Interviewer: The target is a PIN domain-containing protein from Burkholderiales: MNLQDTFVILDTCVLLKPRVSDVLMDLRAEKVFAAHWTENIDVEFLRNMQEVFGVSEAGAQNRLRAMKRRCPEWEVYMFSSDFSAVPKQVDAKDRHVAAAAIALRHAVDKDIEDDAPGASYDVILVTDNVKDLAKNQMAKLGVRVLRSGAFLNEVYTAEPEATTRAVLQAAKDLKTPPYTVAELLHALREQGATTLVAQMSKALAVKPVERERMPKATA

The starting minibinder is: MKWNKQPEKLTLEDVFDTEENADNLLDYLIFLLNENGEDAVIYPKKTGVAVKLTIEGELYFAKLK

Structure prediction before any mutation:
């Protein structure tokens, strides 16, 4: 599993979850896969950061730039033909995400045919809105649709050492207040990364623990 | 604007509209604080309450006028 055989579209809902997106960015830094999204996803991300979470435009832009620094290949360009290829079963609000994955499939098909004819590779749409994206119809177009937790389980199974480094690095980046690997593992388990969490917890001798949201009063 | 560490019996629902949004919001405060090296502040749209995370790791709340 590497930059040349695994190509991923990250949906807005996945990018908006810092506990998940930090791990995904560190996995990309380990060169486990190539990570992509679109300007349409940028717009949705910035809107949700401001309207749902009340993060300033500057803060939202800082977060987006931080993710892009770790994914230099992030941008996928879509054409009208990519939108026309979206299955009718895909919900109207998600058609641009499906089109992004189709566009990525077309771009990768062209590059592999030019540089490594007959090579095996995956194009994966990582999203937590799976039932809105016509998973079976997208599979016929050569796009696998996976929830973030299911994707993380596959990555761990393929690359257990690289995934362990990525999870540890994501925890290290957030020191104030402490964001421990135990707390990160709990968050990833809540996202469905049950295989990853069970095996890493055992290997690291760490029990997942929920982070307290409100500090306790002290005298 | 007046910051209070323990304002009158605020619940997660008084500050955030869902538990998942509360988790994400706290993570964004942590991200902003670590990126900027200073206290982080957000203004959740629906609650009229500003939330601050200090470099000491403490949460403060202020009601918006």
């Amino acid at each position: 599993m590497n930059l040349q055989d695994t190509f991923v579209i990250l949906d807005t809902c996945v990018l908006l979850k810092p506990r998940v997106s930090d791990v995904l960015m560190d996995l990309r830094a380990e060169k486990v896969f190539a990570a992509h999204w679109t300007e349409n996803i940028d717009v949705e991300f910035l809107r949700n950061m401001q309207e749902v979470f009340g993060v300033s435009e500057a803060g939202a832009q800082n977060r987006l730039r931080a993710m892009k620094r770790r994914c230099p290949e992030w941008e996928v360009y879509m054409f009208s033909s990519d939108f026309s290829a979206v299955p009718k079963q895909v919900d109207a609000k998600d058609r641009h995400v499906a089109a992004a994955a189709i566009a990525l499939r077309h771009a990768v098909d062209k590059d592999i045919e030019d540089d490594a004819p007959g090579a095996s590779y995956d194009v994966i749409l990582v999203t937590d809105n799976v039932k809105d994206l016509a998973k079976n119809q997208m599979a016929k177009l050569g796009v696998r649709v996976l929830r973030s937790g299911a994707f993380l389980n596959e990555v761990y199974t393929a690359e257990p050492e690289a995934t362990t480094r990525a999870v540890l690095q994501a925890a290290k980046d957030l020191k104030t207040p402490p964001y421990t690997v135990a707390e990160l593992l709990h968050a990833l388990r809540e996202q469905g990364a049950t295989t990853l969490v069970a095996q890493m917890s055992k290997a690291l001798a760490v029990k997942p623990v929920e982070r307290e949201r409100m500090p306790k009063a002290t005298a | 604007m007046k910051w209070n560490k323990q304002p009158e019996k605020l619940t997660l629902e008084d500050v955030f509209d869902t538990e998942e949004n509360a988790d994400n919001l706290l993570d964004y405060l942590i991200f902003l604080l670590n990126e900027n090296g200073e206290d982080a502040v957000i203004y959740p749209k629906k609650t009229g309450v500003a939330v601050k995370l200090t470099i000491e790791g403490e949460l403060y709340f202020a009601k918006l006028k």

Designer: All structures and binding outcomes here are computer predictions, not measurements.

Interviewer: What does F31M do to the binder?

Designer: It is predicted to be tolerated, so the starting design remains the incumbent. In the binder's first helix, F31 lies against target N62, R63 and A66, while methionine reaches only R63. Binder Y28 loses target R63 and binder L53 loses target P177, but a new hydrogen bond from binder N34 to the target's T176 backbone may compensate.

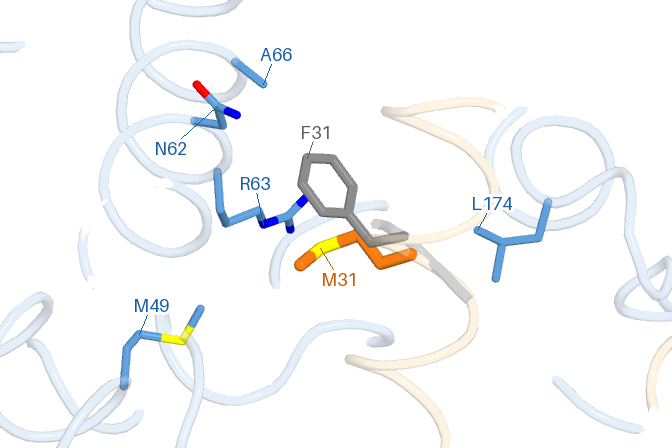
F31M, with the old side chain gray, the new one orange, and target residues including N62, R63 and A66 blue. Here and below, any dashes link polar atoms that lie close in one sampled model; the text follows the consensus of the predictions, so the two can differ.

Interviewer: How about P44R?

Designer: The prediction is neutral, and proline stays. This loop residue only grazes target F53 and G54. Arginine hydrogen-bonds to the backbone of target V52, but contacts with target E51 and M214 disappear elsewhere.

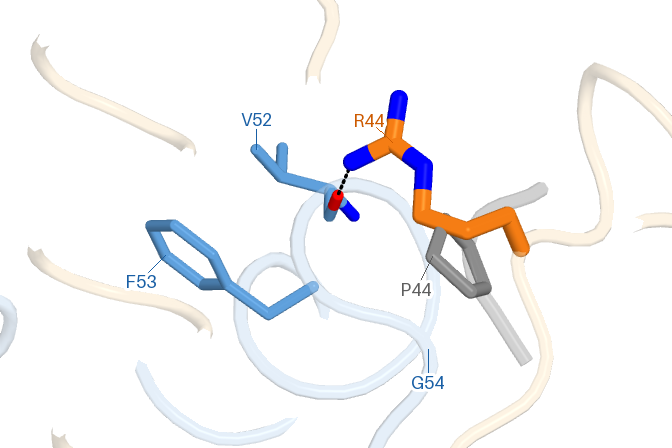
P44R beside target V52, F53 and G54.

Interviewer: And L53V?

Designer: It is predicted to be severely damaging and is dropped. L53, in the binder's second strand, touches target P177; with valine, the binder has no reliable placement. F31M loses that contact harmlessly, so leucine may matter more for supporting the binder's own fold.

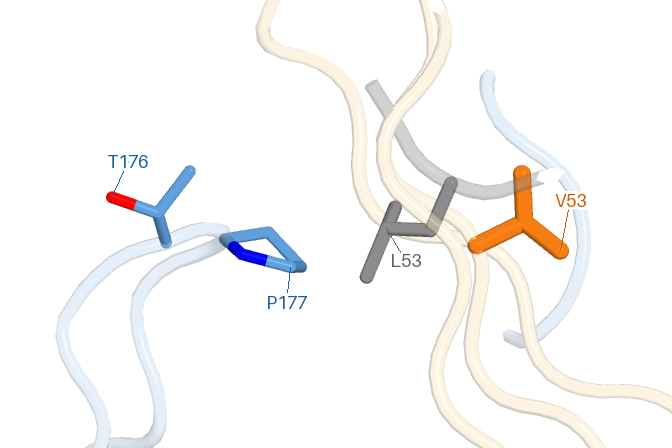
L53V overlaid on the earlier pose, near target T176 and P177.

Interviewer: What happens with E19R?

Designer: This mutation is predicted to be advantageous and gives a new incumbent. The helix position trades a salt bridge with target R213 for one with target E210, while binder D23 and L26 gain contacts with target R211. Removing a negative charge near E210 may let the helix settle better.

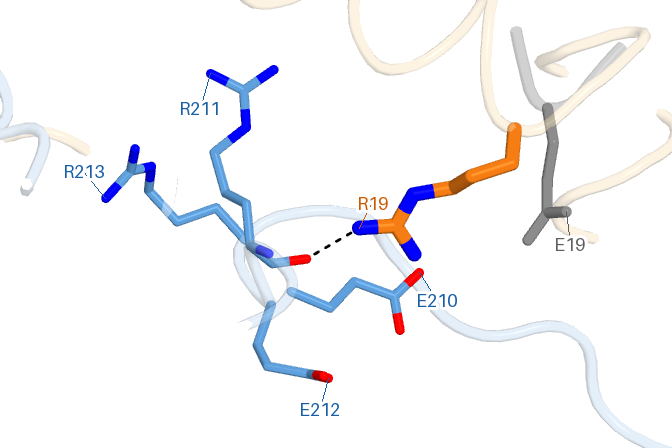
E19R with target E210, R211 and R213.

Interviewer: What about F31P?

Designer: Heavy damage is predicted, so phenylalanine stays. No dependable bound arrangement replaces the one with its ring against target N62, R63 and A66. Proline lacks the backbone hydrogen needed for helical bonding and probably distorts the helix.

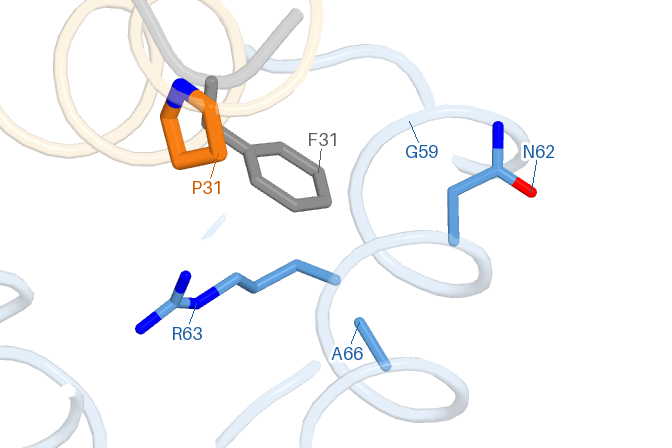
F31P overlaid on the earlier pose, near target N62, R63 and A66.

Interviewer: And F31K/P44D together?

Designer: The pair is predicted to be strongly damaging and is discarded, with no trustworthy complex to inspect. Lysine would put positive charge beside target R63, where the ring sits, and aspartate could loosen the loop facing target V52 to G54. Either or both could be responsible.

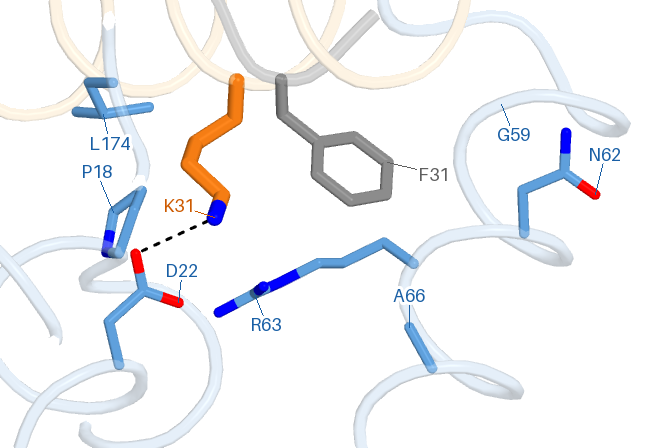
F31K among target N62, R63 and A66.

Interviewer: How does F31W fare?

Designer: Tryptophan is predicted to be advantageous and joins E19R in the incumbent. It keeps target N62 and R63 but gives up A66. Binder Y28 regains target R63, and binder N34 hydrogen-bonds to the backbone of target K175 and T176, though some other contacts lapse. A broader aromatic face plausibly suits the flat, charged end of R63.

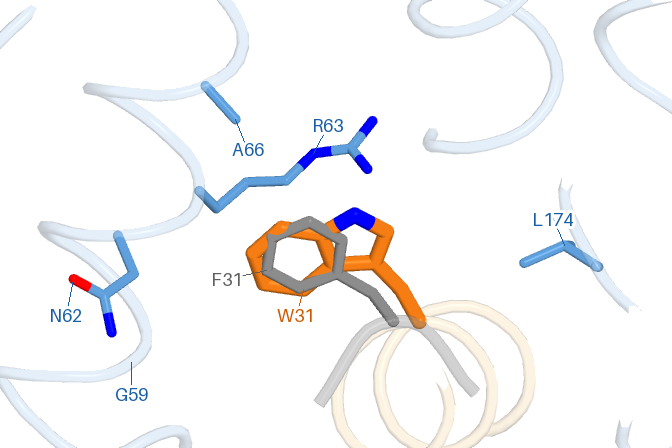
F31W facing target N62, R63 and A66.

Interviewer: What comes of N24I/L25A?

Designer: It is predicted to be highly advantageous, and both helix mutations carry forward. Binder N24 touches target K17, P18 and F53, while isoleucine keeps K17 and F53. Binder position 25 only brushes F53 either way. No new contact explains the gain. Isoleucine may match the aromatic ring and lysine's hydrocarbon stem better than a polar amide does, or alanine may ease helix packing, but neither mutation can be credited alone.

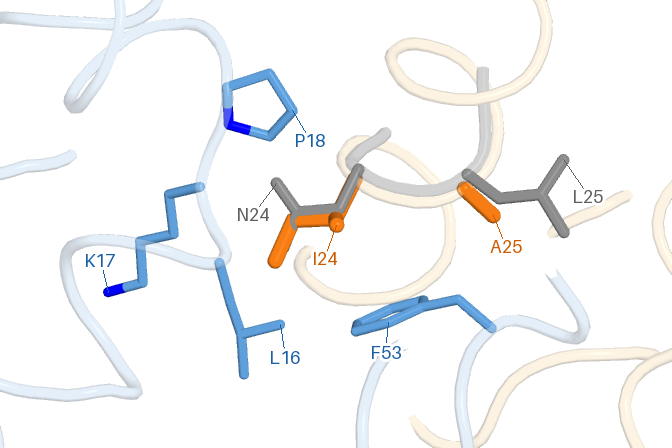
N24I/L25A near target K17, P18 and F53.

Interviewer: What about R19N/K45R?

Designer: Predicted binding is about unchanged, so the incumbent stands. Asparagine loses the salt bridge to target E210 but still touches target R213, without the like-charge repulsion. In the binder's loop, R45 rests against target E51, and binder D23 pairs with target R19. The E210 bridge seems dispensable, unless these gains offset its loss.

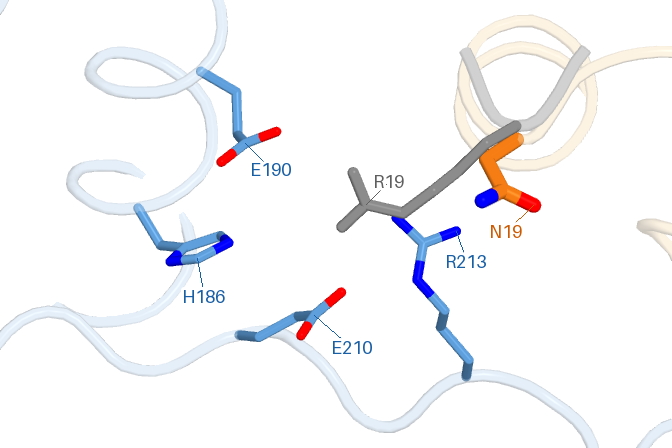
R19N with target E190, E210 and R213.

Interviewer: And I55W?

Designer: It is predicted to be tolerated, but is not retained. Both side chains merely skim target T176 from a binder loop, so the extra bulk finds nothing more to hold.

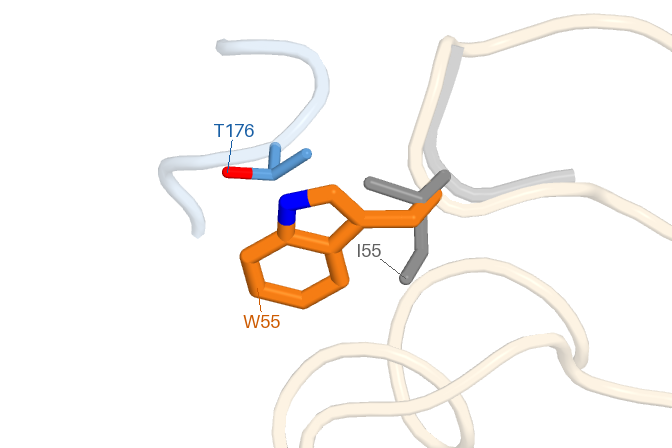
I55W beside target T176.

Interviewer: What does R19L/G57R do?

Designer: This variant is predicted to be level with the incumbent, which stays. Leucine keeps contact with target R213 and loses the E210 bridge. In the binder's third strand, glycine hardly meets target P215, whereas arginine reaches target P177 and P178. Binder D23 also gains salt bridges, yet the added contacts bring no net benefit.

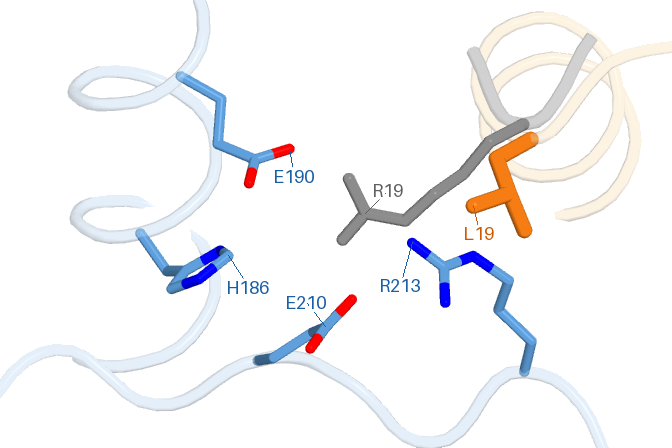
R19L near target E190, E210 and R213.

Interviewer: How about L26P/G57K?

Designer: The combination is predicted to be very damaging and is set aside. Binder L26 normally lies along target R211 and R213, but this variant cannot be placed with confidence. A mid-helix proline is the likelier culprit, since position 57 accepts arginine in another pairing, though lysine's effect is not isolated.

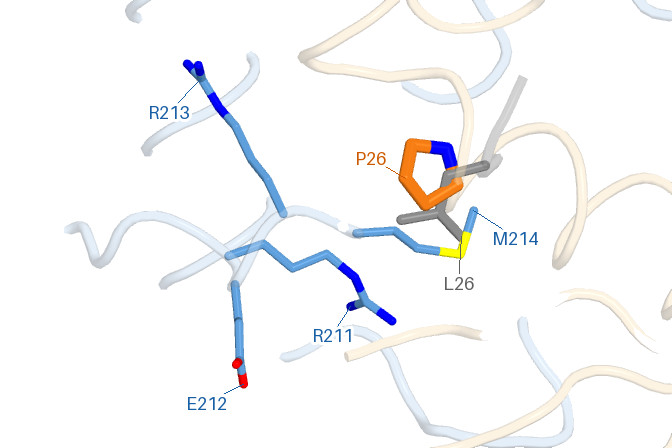
L26P alongside target R211 and R213.

Interviewer: And N34T?

Designer: Threonine is predicted to be tolerated, without displacing the incumbent. It exchanges asparagine's hydrogen bonds to the backbone of target K175 and T176 for simple contact with K175. Those bonds from the helix therefore appear optional.

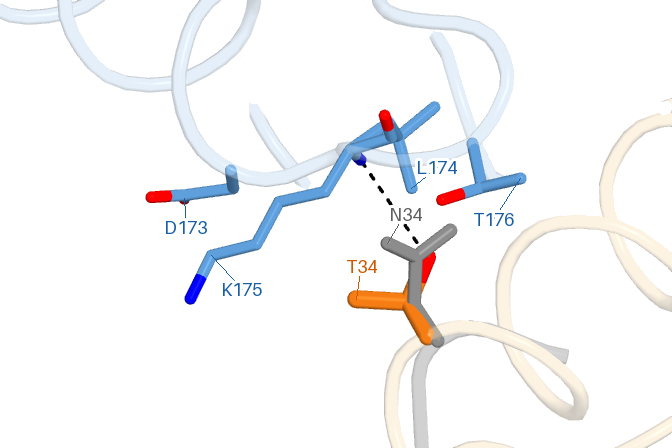
N34T beside target K175 and T176.

Interviewer: What follows from D23Q/I30V?

Designer: Little change is predicted, and neither helix mutation is kept. Glutamine has no stable target partner, losing both aspartate's salt bridge to target R213 and its repulsion from target E190, effects that may cancel. Valine preserves isoleucine's nonpolar contacts with target L174 and P177.

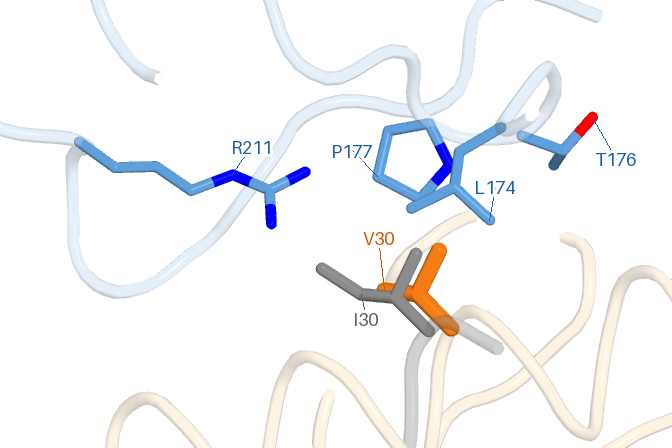
I30V with target L174 and P177.

Interviewer: How does P44F do?

Designer: It is predicted to be neutral, leaving the incumbent in place. Phenylalanine leans on target V52, which proline scarcely reaches, and binder W31 picks up target A66. As with arginine, more contact from this loop position seems to count for little.

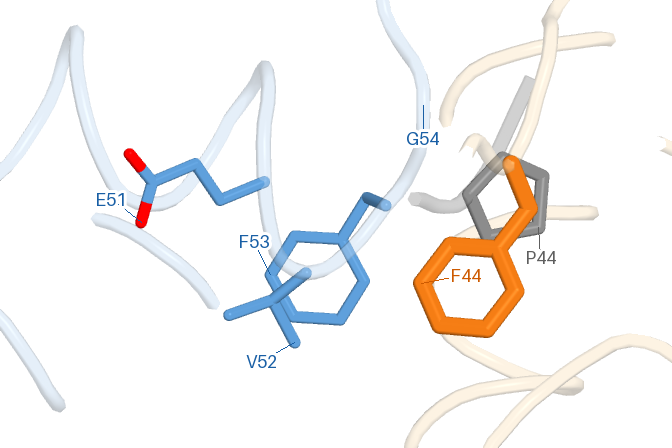
P44F near target V52, F53 and G54.

Interviewer: And Q6M/R19K?

Designer: Together they are predicted to be tolerated, and the incumbent is unchanged. Binder loop residue 6 goes from faint contact with target A217 to no lasting contact. Lysine keeps the bridge to target E210 and adds one to E190, but remains near the target's positive R213. Binder L26 and L53 gain target M214, again without evident benefit.

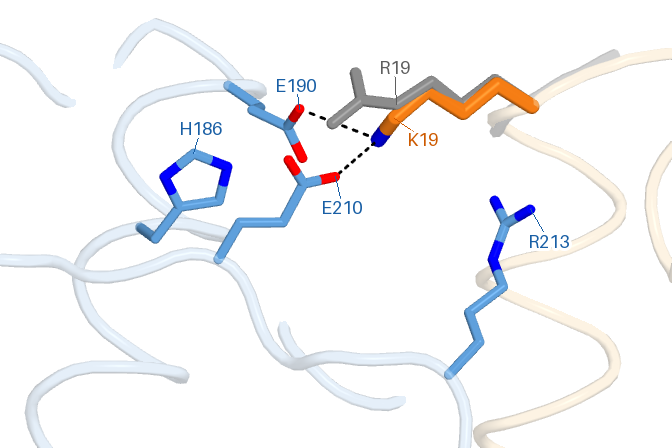
R19K among target E190, E210 and R213.

Interviewer: Which design ranks highest overall?

Designer: E19R/N24I/L25A/F31W, predicted to bind far better than the start: MKWNKQPEKLTLEDVFDTRENADIALDYLIWLLNENGEDAVIYPKKTGVAVKLTIEGELYFAKLK

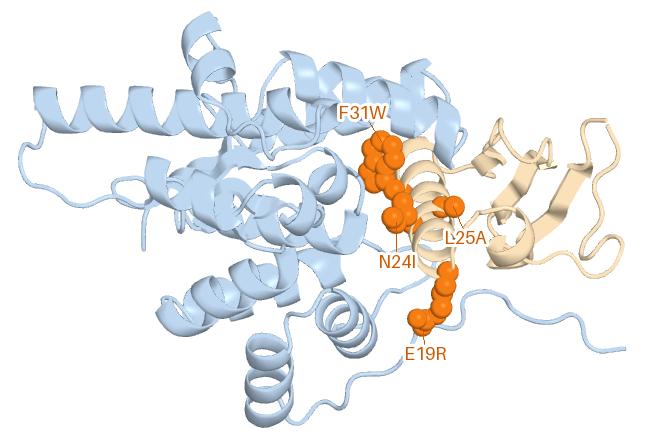
The final complex, with the target pale blue, the binder pale orange and the E19R/N24I/L25A/F31W side chains as orange spheres.

Interviewer: What does this target want from a binder?

Designer: The predictions favor an intact helix with a nonpolar and aromatic binding face. Binder I24 meets target K17 and F53 and, together with A25, brings the largest predicted gain. At binder position 31, tryptophan suits target N62 and R63 better than phenylalanine, which methionine only matches. At position 30, isoleucine or valine covers target L174 and P177.

Other modelled contacts persist from the start, though no variant tests them. Binder Y28 nestles among target P18, M49 and F53 and hydrogen-bonds to the L16 backbone. Binder D27 forms salt bridges with target R19 and R211, binder E20 pairs with target K17, and binder Y43 bonds backbone to backbone with target G54.

At binder position 19, avoiding a negative charge appears to matter more than making a particular salt bridge: arginine beats glutamate, and paired variants carrying asparagine, leucine or lysine match arginine. Larger side chains at binder positions 44, 45, 55 and 57 show no predicted advantage in these variants. The predictions favor keeping binder L53, and avoiding both the F31K/P44D combination and proline within the binding helix.